# Shaping a minibinder against an Acinetobacter DUF1311 protein

The target is a DUF1311 domain-containing protein from Acinetobacter: MKKILLLVVASTFGAGAWASPYDSNSFGAMPHKDIMRINVDNCNIEANATGNKTSAEECINNQKIAFEKLLIIYNDHAITAPSWSLCVGEAKTRHSYDYVVMYACMKVVKDICKEKPDGQWENPNLCIRSMQSGAWLNNPKIYQPYKKQ

The starting design is a 92-residue minibinder: MSSFSIRSIIFFIKMFRLWLKLKGIPVSPEDEREFEEIRAEFQEMEDRGEDDEDSERFQEVLSRYNSLIRKYAYPFLFNDDDDDDDFFFRRR

Predicted starting complex, target first:
Amino acid sequence: MKKILLLVVASTFGAGAWASPYDSNSFGAMPHKDIMRINVDNCNIEANATGNKTSAEECINNQKIAFEKLLIIYNDHAITAPSWSLCVGEAKTRHSYDYVVMYACMKVVKDICKEKPDGQWENPNLCIRSMQSGAWLNNPKIYQPYKKQ
Amino acid sequence: MSSFSIRSIIFFIKMFRLWLKLKGIPVSPEDEREFEEIRAEFQEMEDRGEDDEDSERFQEVLSRYNSLIRKYAYPFLFNDDDDDDDFFFRRR
């Protein structure tokens, strides 16, 4: 009975997981190919409603461009994990995720909260909570990330 | 989508409108009304506990939300001005 040998051999399988995020992972949401399949369908539905086939191609292309920009943000760790998770949620649709909305959220968070890899805003968690609750919009003095006098 | 997600959508509408203002991107009066109508519809659904993602009302308002956000987001997909946000976050 060689149970110990089986455990030792099983420990060597980690290398393949490194390659999966590019093909199947839309940043903790669902696989990119599945998102794009549904988003293409949604783009076609919207274009048919307006009677303009060119708007479908433009819609699809914008989803592709937004995804490439999201990959850059993801790989550069340009925003924090809580901000990333917030924006994934903001982009959720009935059966998919809208990459343009997701990227727009990332830009809003980055520009308003000014998150950086080496140091976040003096209180980035307050910025995120204020964004979620809307308190910052009702009282903008609650959060002043750059200039404590 | 859960009731938590509706709150997040309402929040993002407010933040996105603020961001457009800070960037100096003009929003037409018609689109300002649409932003507010979408926000109010989601707020009413949240207040009534109506978080059924399969409902026709939810999906119609969500579609209006996505379309309006995309309309104002499209131009900055092609503008590569990542290097300077000169309002709050840089020296002003």
């Amino acid at each position: 009975m060689k149970k110990i040998l089986l455990l030792v051999v099983a420990s060597t399988f980690g290398a393949g997981a490194w390659a999966s995020p590019y093909d199947s992972n839309s940043f903790g949401a669902m696989p990119h190919k599945d998102i794009m399949r549904i988003n293409v369908d949604n783009c076609n539905i919207e274009a048919n409603a307006t009677g303009n086939k060119t708007s479908a191609e433009e819609c699809i292309n914008n989803q592709k461009i937004a995804f490439e920009k999201l990959l850059i943000i993801y790989n550069d760790h340009a925003i924090t994990a809580p901000s990333w998770s917030l924006c994934v949620g903001e982009a959720k649709t009935r059966h998919s995720y809208d990459y343009v909305v997701m990227y727009a959220c990332m830009k809003v968070v980055k520009d308003i909260c000014k998150e950086k890899p080496d140091g976040q805003w003096e209180n980035p968690n307050l910025c995120i909570r204020s964004m979620q609750s809307g308190a910052w919009l009702n009282n903008p003095k609650i959060y002043q990330p750059y200039k404590k006098q | 989508m859960s009731s938590f997600s509706i709150r997040s959508i309402i929040f993002f509408i407010k933040m996105f409108r603020l961001w457009l203002k800070l960037k100096g991107i003009p929003v037409s009066p018609e689109d300002e009304r649409e932003f507010e109508e979408i926000r109010a519809e989601f707020q009413e659904m949240e207040d009534r506990g109506e978080d059924d993602e399969d409902s026709e009302r939810f999906q119609e308002v969500l579609s209006r939300y996505n379309s309006l956000i995309r309309k104002y987001a499209y131009p900055f997909l092609f503008n590569d001005d990542d290097d300077d946000d000169d309002f709050f976050f840089r020296r002003r």

Every structure and binding change here is a computer prediction, not a measurement.

The binder sits on the target mainly through two helices. Helix 1 lays Phe11, Phe12, Met15 and Trp19 across a largely nonpolar patch that includes target Val108, Ile112 and Met131, while binder Lys23 pairs with target Asp111. Helix 3 places Ile69, Tyr74 and Leu77 around target Val100, Val101 and Tyr103, and its Arg70 forms salt bridges with target Glu46 and Asp98.

## Design 1: E53D/D54R/F76H/L77I

Given E53D/D54R/F76H/L77I, the binder is predicted to bind worse than the starting design. Binder Asp54 pairs with target Arg94, so arginine trades a salt bridge for like charges. Ile77 shifts toward target Ala104 and Lys107, giving up leucine's packing around Asn62 and its backbone hydrogen bond to Lys69. Either loss could matter, while binder positions 53 and 76 only graze the target.

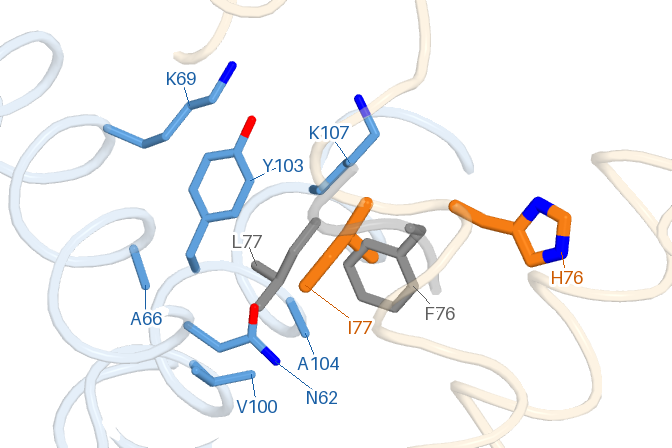
L77I and F76H near target Asn62, Tyr103 and Lys107, with old side chains gray, new ones orange and target residues blue. Each close-up shows one of several predicted models, with close polar atoms joined by dashes; a bond that most other predictions lack is treated as absent in the text.

## Design 2: R7K/K14L/I69P

Adding R7K/K14L/I69P is expected to make binding far weaker, and the variant has no reliable predicted placement. Binder Arg7 and Lys14 have little contact to lose, but Ile69 rests on target Val101. Proline lacks the backbone NH that a helix needs, so disruption of helix 3 is the leading suspect.

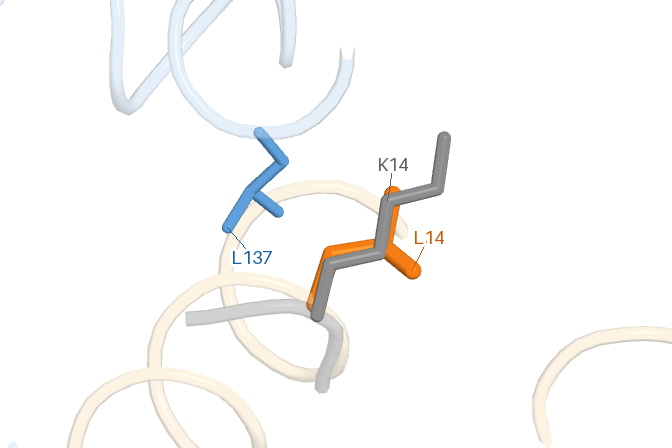
K14L beside target Leu137, with the variant laid onto the earlier design's pose.

## Design 3: F12Y/K23E/Q59E

F12Y/K23E/Q59E is predicted to be a large regression from the running best, with no dependable binding arrangement. Tyrosine adds a hydroxyl to a ring that packs against target Glu90, Cys105 and Val108. Binder Glu23 puts an acid where lysine pairs with target Asp111. Both are plausible causes, whereas binder Glu59 would seem compatible with nearby target Arg94.

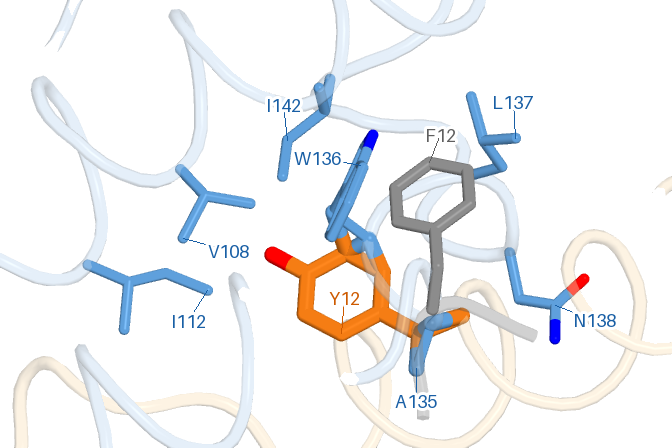
F12Y with target Val108, Ile112 and Trp136.

## Design 4: F12L/L18W/F88M

F12L/L18W/F88M is likely a major setback. Leu12 only brushes the target surface that phenylalanine covers, while bulky Trp18 moves from target Leu137 to Trp136 and Tyr143, and the binder shifts. Binder position 88 makes no lasting contact either way. The smaller side chain at 12 may leave its site underfilled, though tryptophan could share the blame.

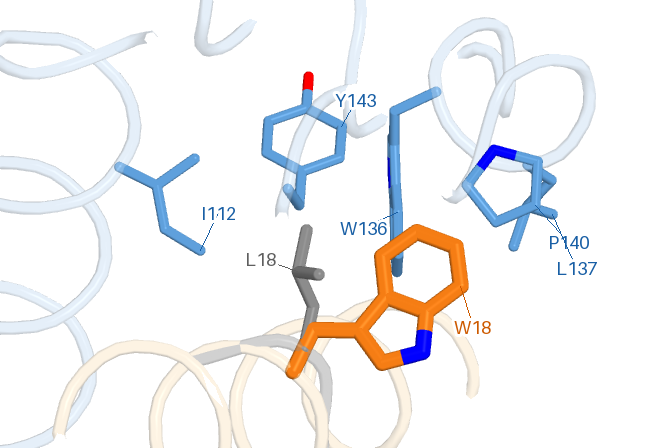
L18W among target Trp136, Leu137 and Tyr143.

## Design 5: M1G/I69V/F89G/R90G

With M1G/I69V/F89G/R90G, predicted binding is comparable to the running best. Although the binder shifts, Val69 keeps isoleucine's contact with target Val101, suggesting that a slightly smaller nonpolar group suffices. The glycines replace terminal residues that have no stable hold on the target.

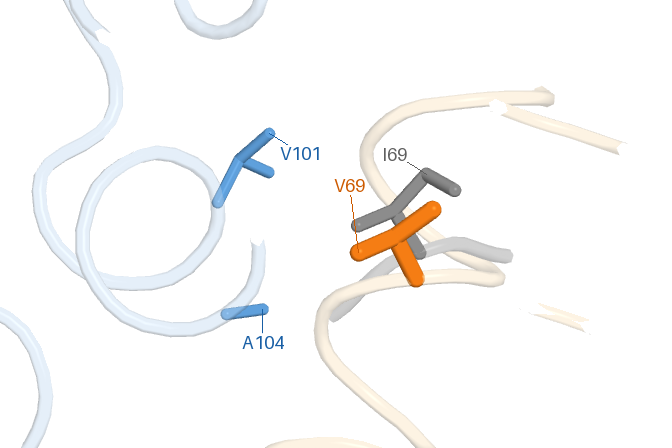
I69V beside target Val101 and Ala104.

## Design 6: L22R

The computed verdict on L22R is beneficial, and it becomes the running best. Leucine and arginine both just skim target Ile112, so the contacts do not explain the gain. A charged side chain may simply suit this edge of the interface.

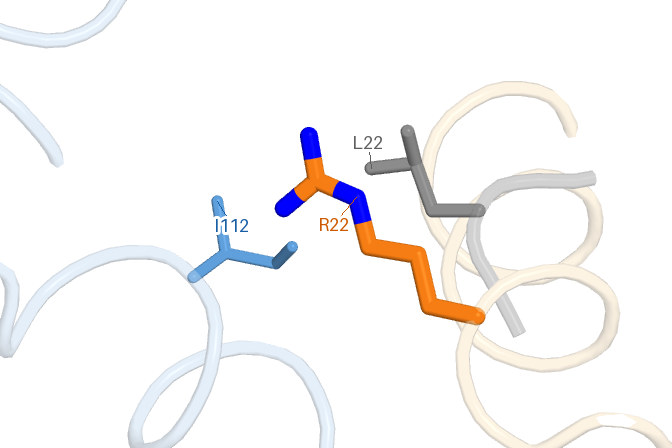
L22R next to target Ile112.

## Design 7: F11I/M15K/L77M

If the binder is given F11I/M15K/L77M, it is predicted to bind worse than the running best. Ile11 leaves target Trp136 and Leu137 for Ser133. Lys15 hydrogen-bonds to the backbone of target Met131 but loses methionine's packing on Ile112 and Trp136. Met77 retains leucine's partners. Bringing a charge into the nonpolar patch could be costly, but these replacements are not tested separately.

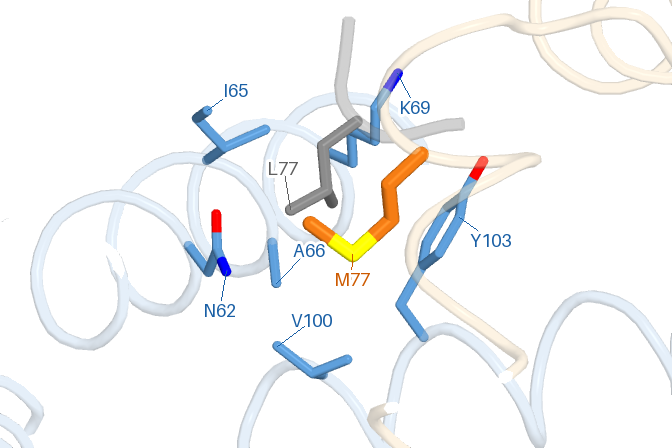
L77M among target Asn62, Ile65, Val100 and Tyr103.

## Design 8: M15A

M15A is expected to leave binding about the same. Alanine gives up packing on target Ile112 and Trp136, keeping only a light touch on Val108 and Ile112. Methionine's bulk therefore seems dispensable. If position 15 contributes to the loss in design 7, lysine's charge is the likelier reason.

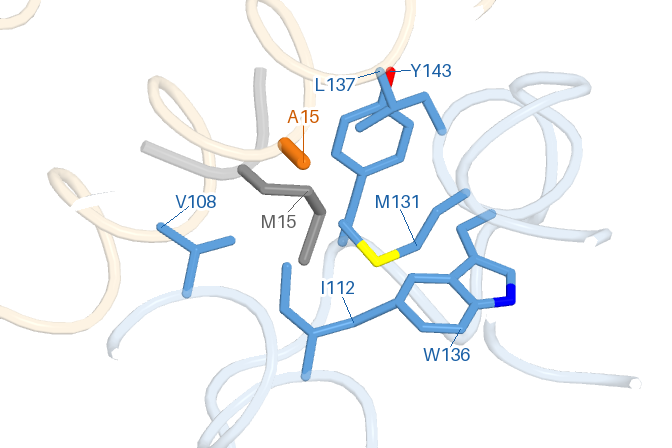
M15A with target Val108, Ile112 and Trp136.

## Design 9: I10M/R70Y/F78M

The prediction for I10M/R70Y/F78M is a steep regression, and the binder finds no convincing position on the target. Tyrosine cannot replace Arg70's salt bridges to target Glu46 and Asp98, making that replacement the strongest suspect. Binder Phe78 also packs on target Ile65 and may contribute, while binder Ile10 has no regular partner.

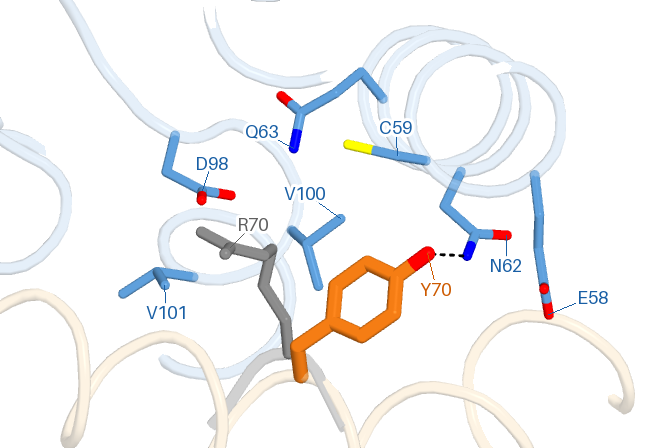
R70Y near target Asn62, Asp98 and Val100.

## Design 10: F11H/L18K/L62V/F89G

F11H/L18K/L62V/F89G is likely a wash. Binder His11 keeps a ring against target Trp136, though it loses Leu137, and binder Lys18 lets go of target Tyr143. Binder positions 62 and 89 lose only glancing contacts. The binder shifts, and this rim appears to tolerate polar side chains.

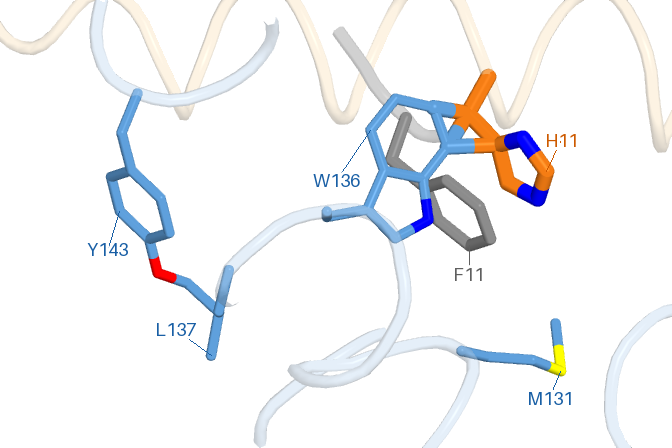
F11H beside target Trp136 and Leu137.

## Design 11: L77F

The binder with L77F is predicted to be far weaker than the running best. Phenylalanine keeps leucine's contacts with target Asn62, Ala66, Val100 and Tyr103 and adds Ile65 and Lys69. Elsewhere, binder Tyr65 loses its hydrogen bond to the backbone of target Glu90, although other polar contacts form. The contacts alone do not explain so large a drop, but the rigid ring may fit poorly where leucine sits.

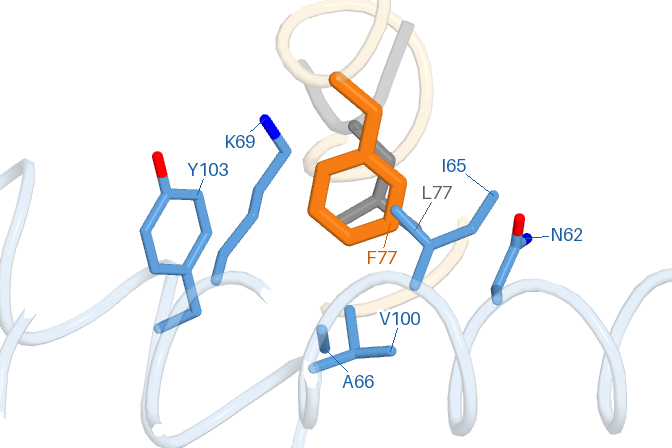
L77F among target Asn62, Ile65, Lys69 and Tyr103.

## Design 12: S2Y/R7P/S8A/N66H

S2Y/R7P/S8A/N66H comes out as beneficial in the prediction and becomes the running best. Where serine has no steady contact, binder Tyr2 packs against target Gly28, Ser85, Val88, Gly89 and Tyr97. Binder His66 keeps target Val101, adds Ala91 and hydrogen-bonds to the backbone of Glu90. Binder Ala8 gives up serine's hydrogen bond to that glutamate, and Pro7 remains peripheral.

The binder shifts, bringing Phe4 onto target Lys92 and Thr93. The wider footprint may explain the gain, though no single replacement can claim it.

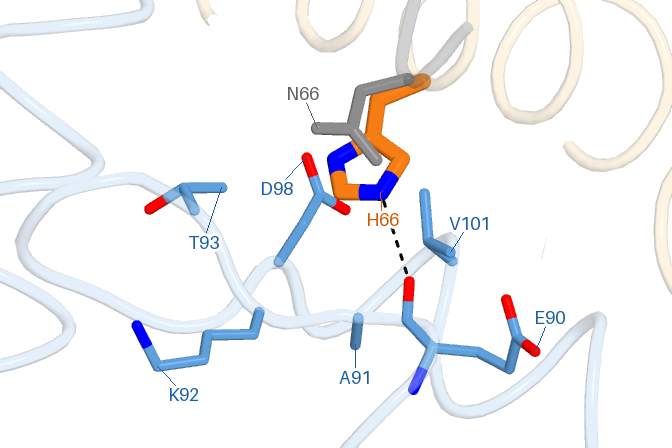
N66H near target Glu90, Ala91 and Val101.

## Design 13: W19F/R22E/Y74Q/F87D

Given W19F/R22E/Y74Q/F87D, the binder is predicted to bind much as before. Phe19 still covers target Lys107, Val108 and Asp111 but loses Ile112 and tryptophan's hydrogen bond. Binder Gln74 trades packing for hydrogen bonds to target Glu58 and Asn62, perhaps compensating. Binder Glu22 and Asp87 disengage, so a positive charge at 22 does not look essential here.

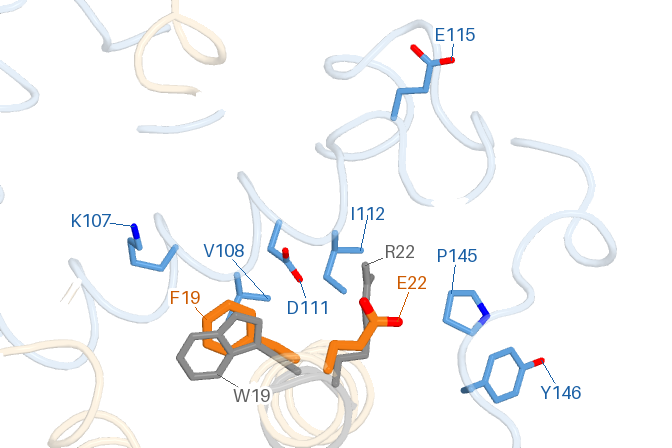
W19F and R22E near target Val108, Asp111 and Ile112.

## Design 14: A73M

Adding A73M makes little difference to predicted binding. Methionine packs against target Val100, Tyr103 and Ala104, a surface alanine hardly reaches. Meanwhile, binder Tyr2 loses target Gly28, and binder Asp80 switches from target Lys107 to Lys69. Filling this space is apparently not enough by itself, and the running best keeps alanine.

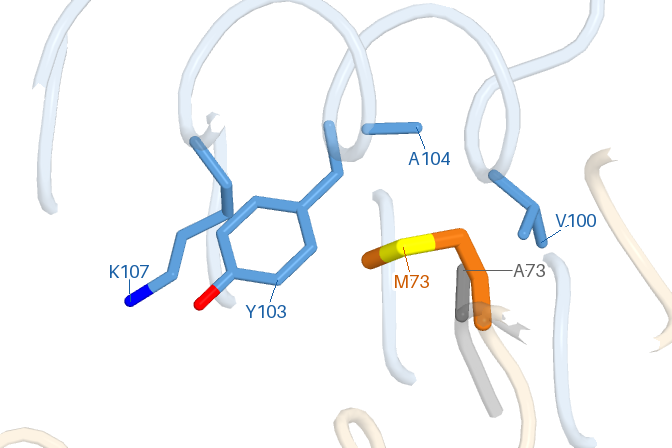
A73M beside target Val100, Tyr103 and Ala104.

## Design 15: S5Q/F87Q/F88A/R91L

S5Q/F87Q/F88A/R91L brings no real predicted change from the running best. Binder Phe87 packs on target Lys110 and Pro124, and binder Phe88 on target Ile79, Cys113 and Ile128. Their replacements lose all of this as the binder shifts, suggesting that these tail contacts contribute little. Binder positions 5 and 91 have almost nothing to lose.

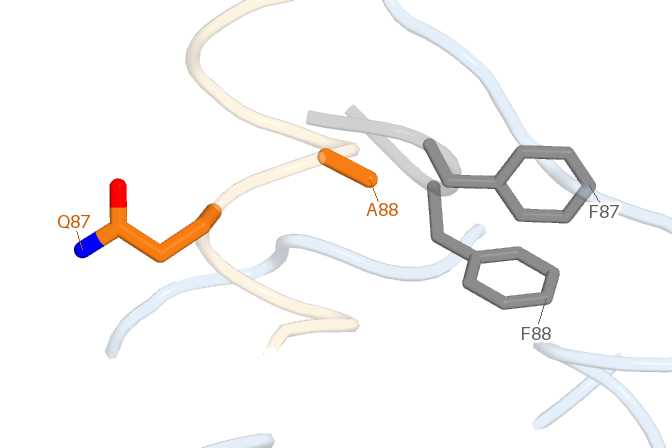
F88A and F87Q, with the old binder laid onto the new pose and no target residue close enough to draw.

## Design 16: Y65R/S67R/A73M

Y65R/S67R/A73M is likely an improvement, and it becomes the running best. Binder Arg65 replaces tyrosine's hydrogen bond to target Glu90 with a salt bridge and a bond to its backbone. Binder Arg67 pairs with target Glu46, which serine scarcely reaches. Met73 again covers target Val100, Tyr103 and Ala104, and as the binder shifts, His66 moves its hydrogen bond to the backbone of target Lys92.

Since A73M alone is neutral, the gain probably depends on one or both arginines, possibly working with the methionine.

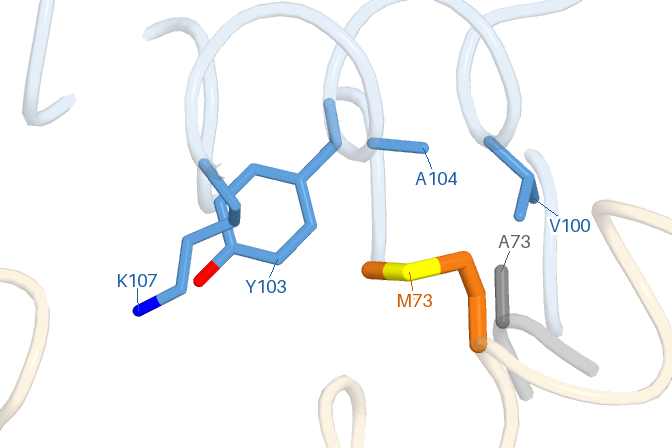
A73M against target Val100, Tyr103 and Ala104.

## Design 17: H66R/D86P/F87W

With H66R/D86P/F87W, expected binding is on a par with the running best. Binder Arg66 loses histidine's hydrogen bond to target Lys92 but packs on Thr93 and Asp98 as well as Val101. Binder Pro86 gives up a salt bridge to target Lys110, while Trp87 packs on that lysine and keeps target Ile73. These exchanges may roughly cancel.

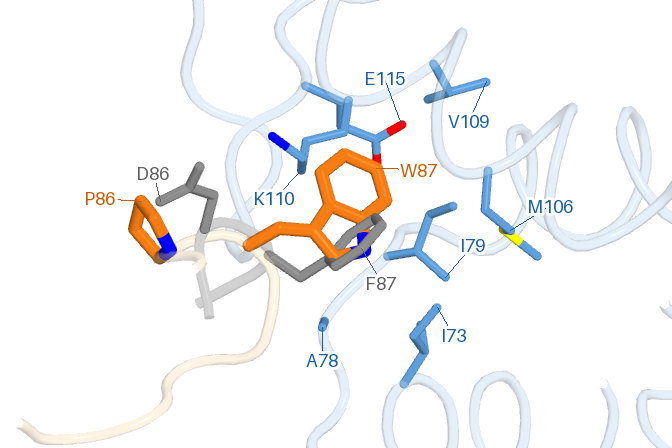
F87W and D86P near target Ile73 and Lys110.

## The final design

The best overall is design 16, which carries S2Y/R7P/S8A/L22R/Y65R/N66H/S67R/A73M from designs 6, 12 and 16. It is predicted to bind far better than the start, with a confidently modelled interface.

Its sequence is: MYSFSIPAIIFFIKMFRLWLKRKGIPVSPEDEREFEEIRAEFQEMEDRGEDDEDSERFQEVLSRRHRLIRKYMYPFLFNDDDDDDDFFFRRR

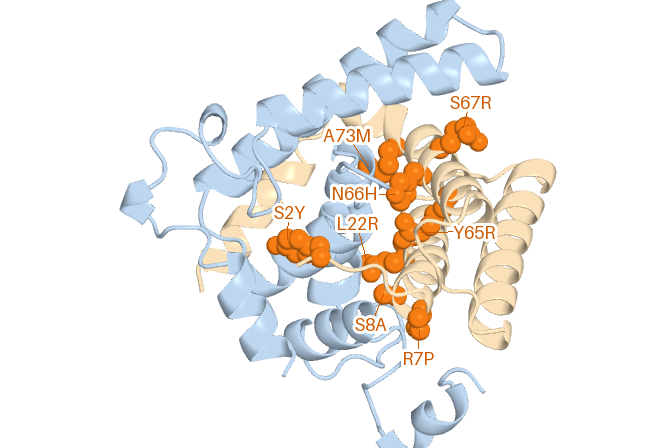
The final complex, with the target pale blue, the binder pale orange and side chains that differ from the start as orange spheres.

## What this target wants

The predictions favor nonpolar packing flanked by well-matched charges. On binder helix 1, that means Phe12 against target Cys105 and Val108, rings at 11 and 19, an uncharged residue at 15, and Lys23 facing target Asp111. Arginine is preferred to leucine at 22, for reasons that remain unclear.

On helix 3, the predictions favor arginines at 65, 67 and 70, facing target Glu90, Glu46 and Asp98. They also favor isoleucine or valine at 69 and leucine at 77, with room for methionine at 73. Tyr2 and His66 belong to a useful set that extends the interface around target residues 85 to 92, while the binder's tail seems forgiving.

The clearest replacement to avoid is phenylalanine at 77. Proline within helix 3, loss of Arg70 or Phe12, lysine at 15, and like charges facing target Arg94 or Asp111 also look risky, though each appears only alongside other replacements. Extra contacts alone do not ensure tighter predicted binding.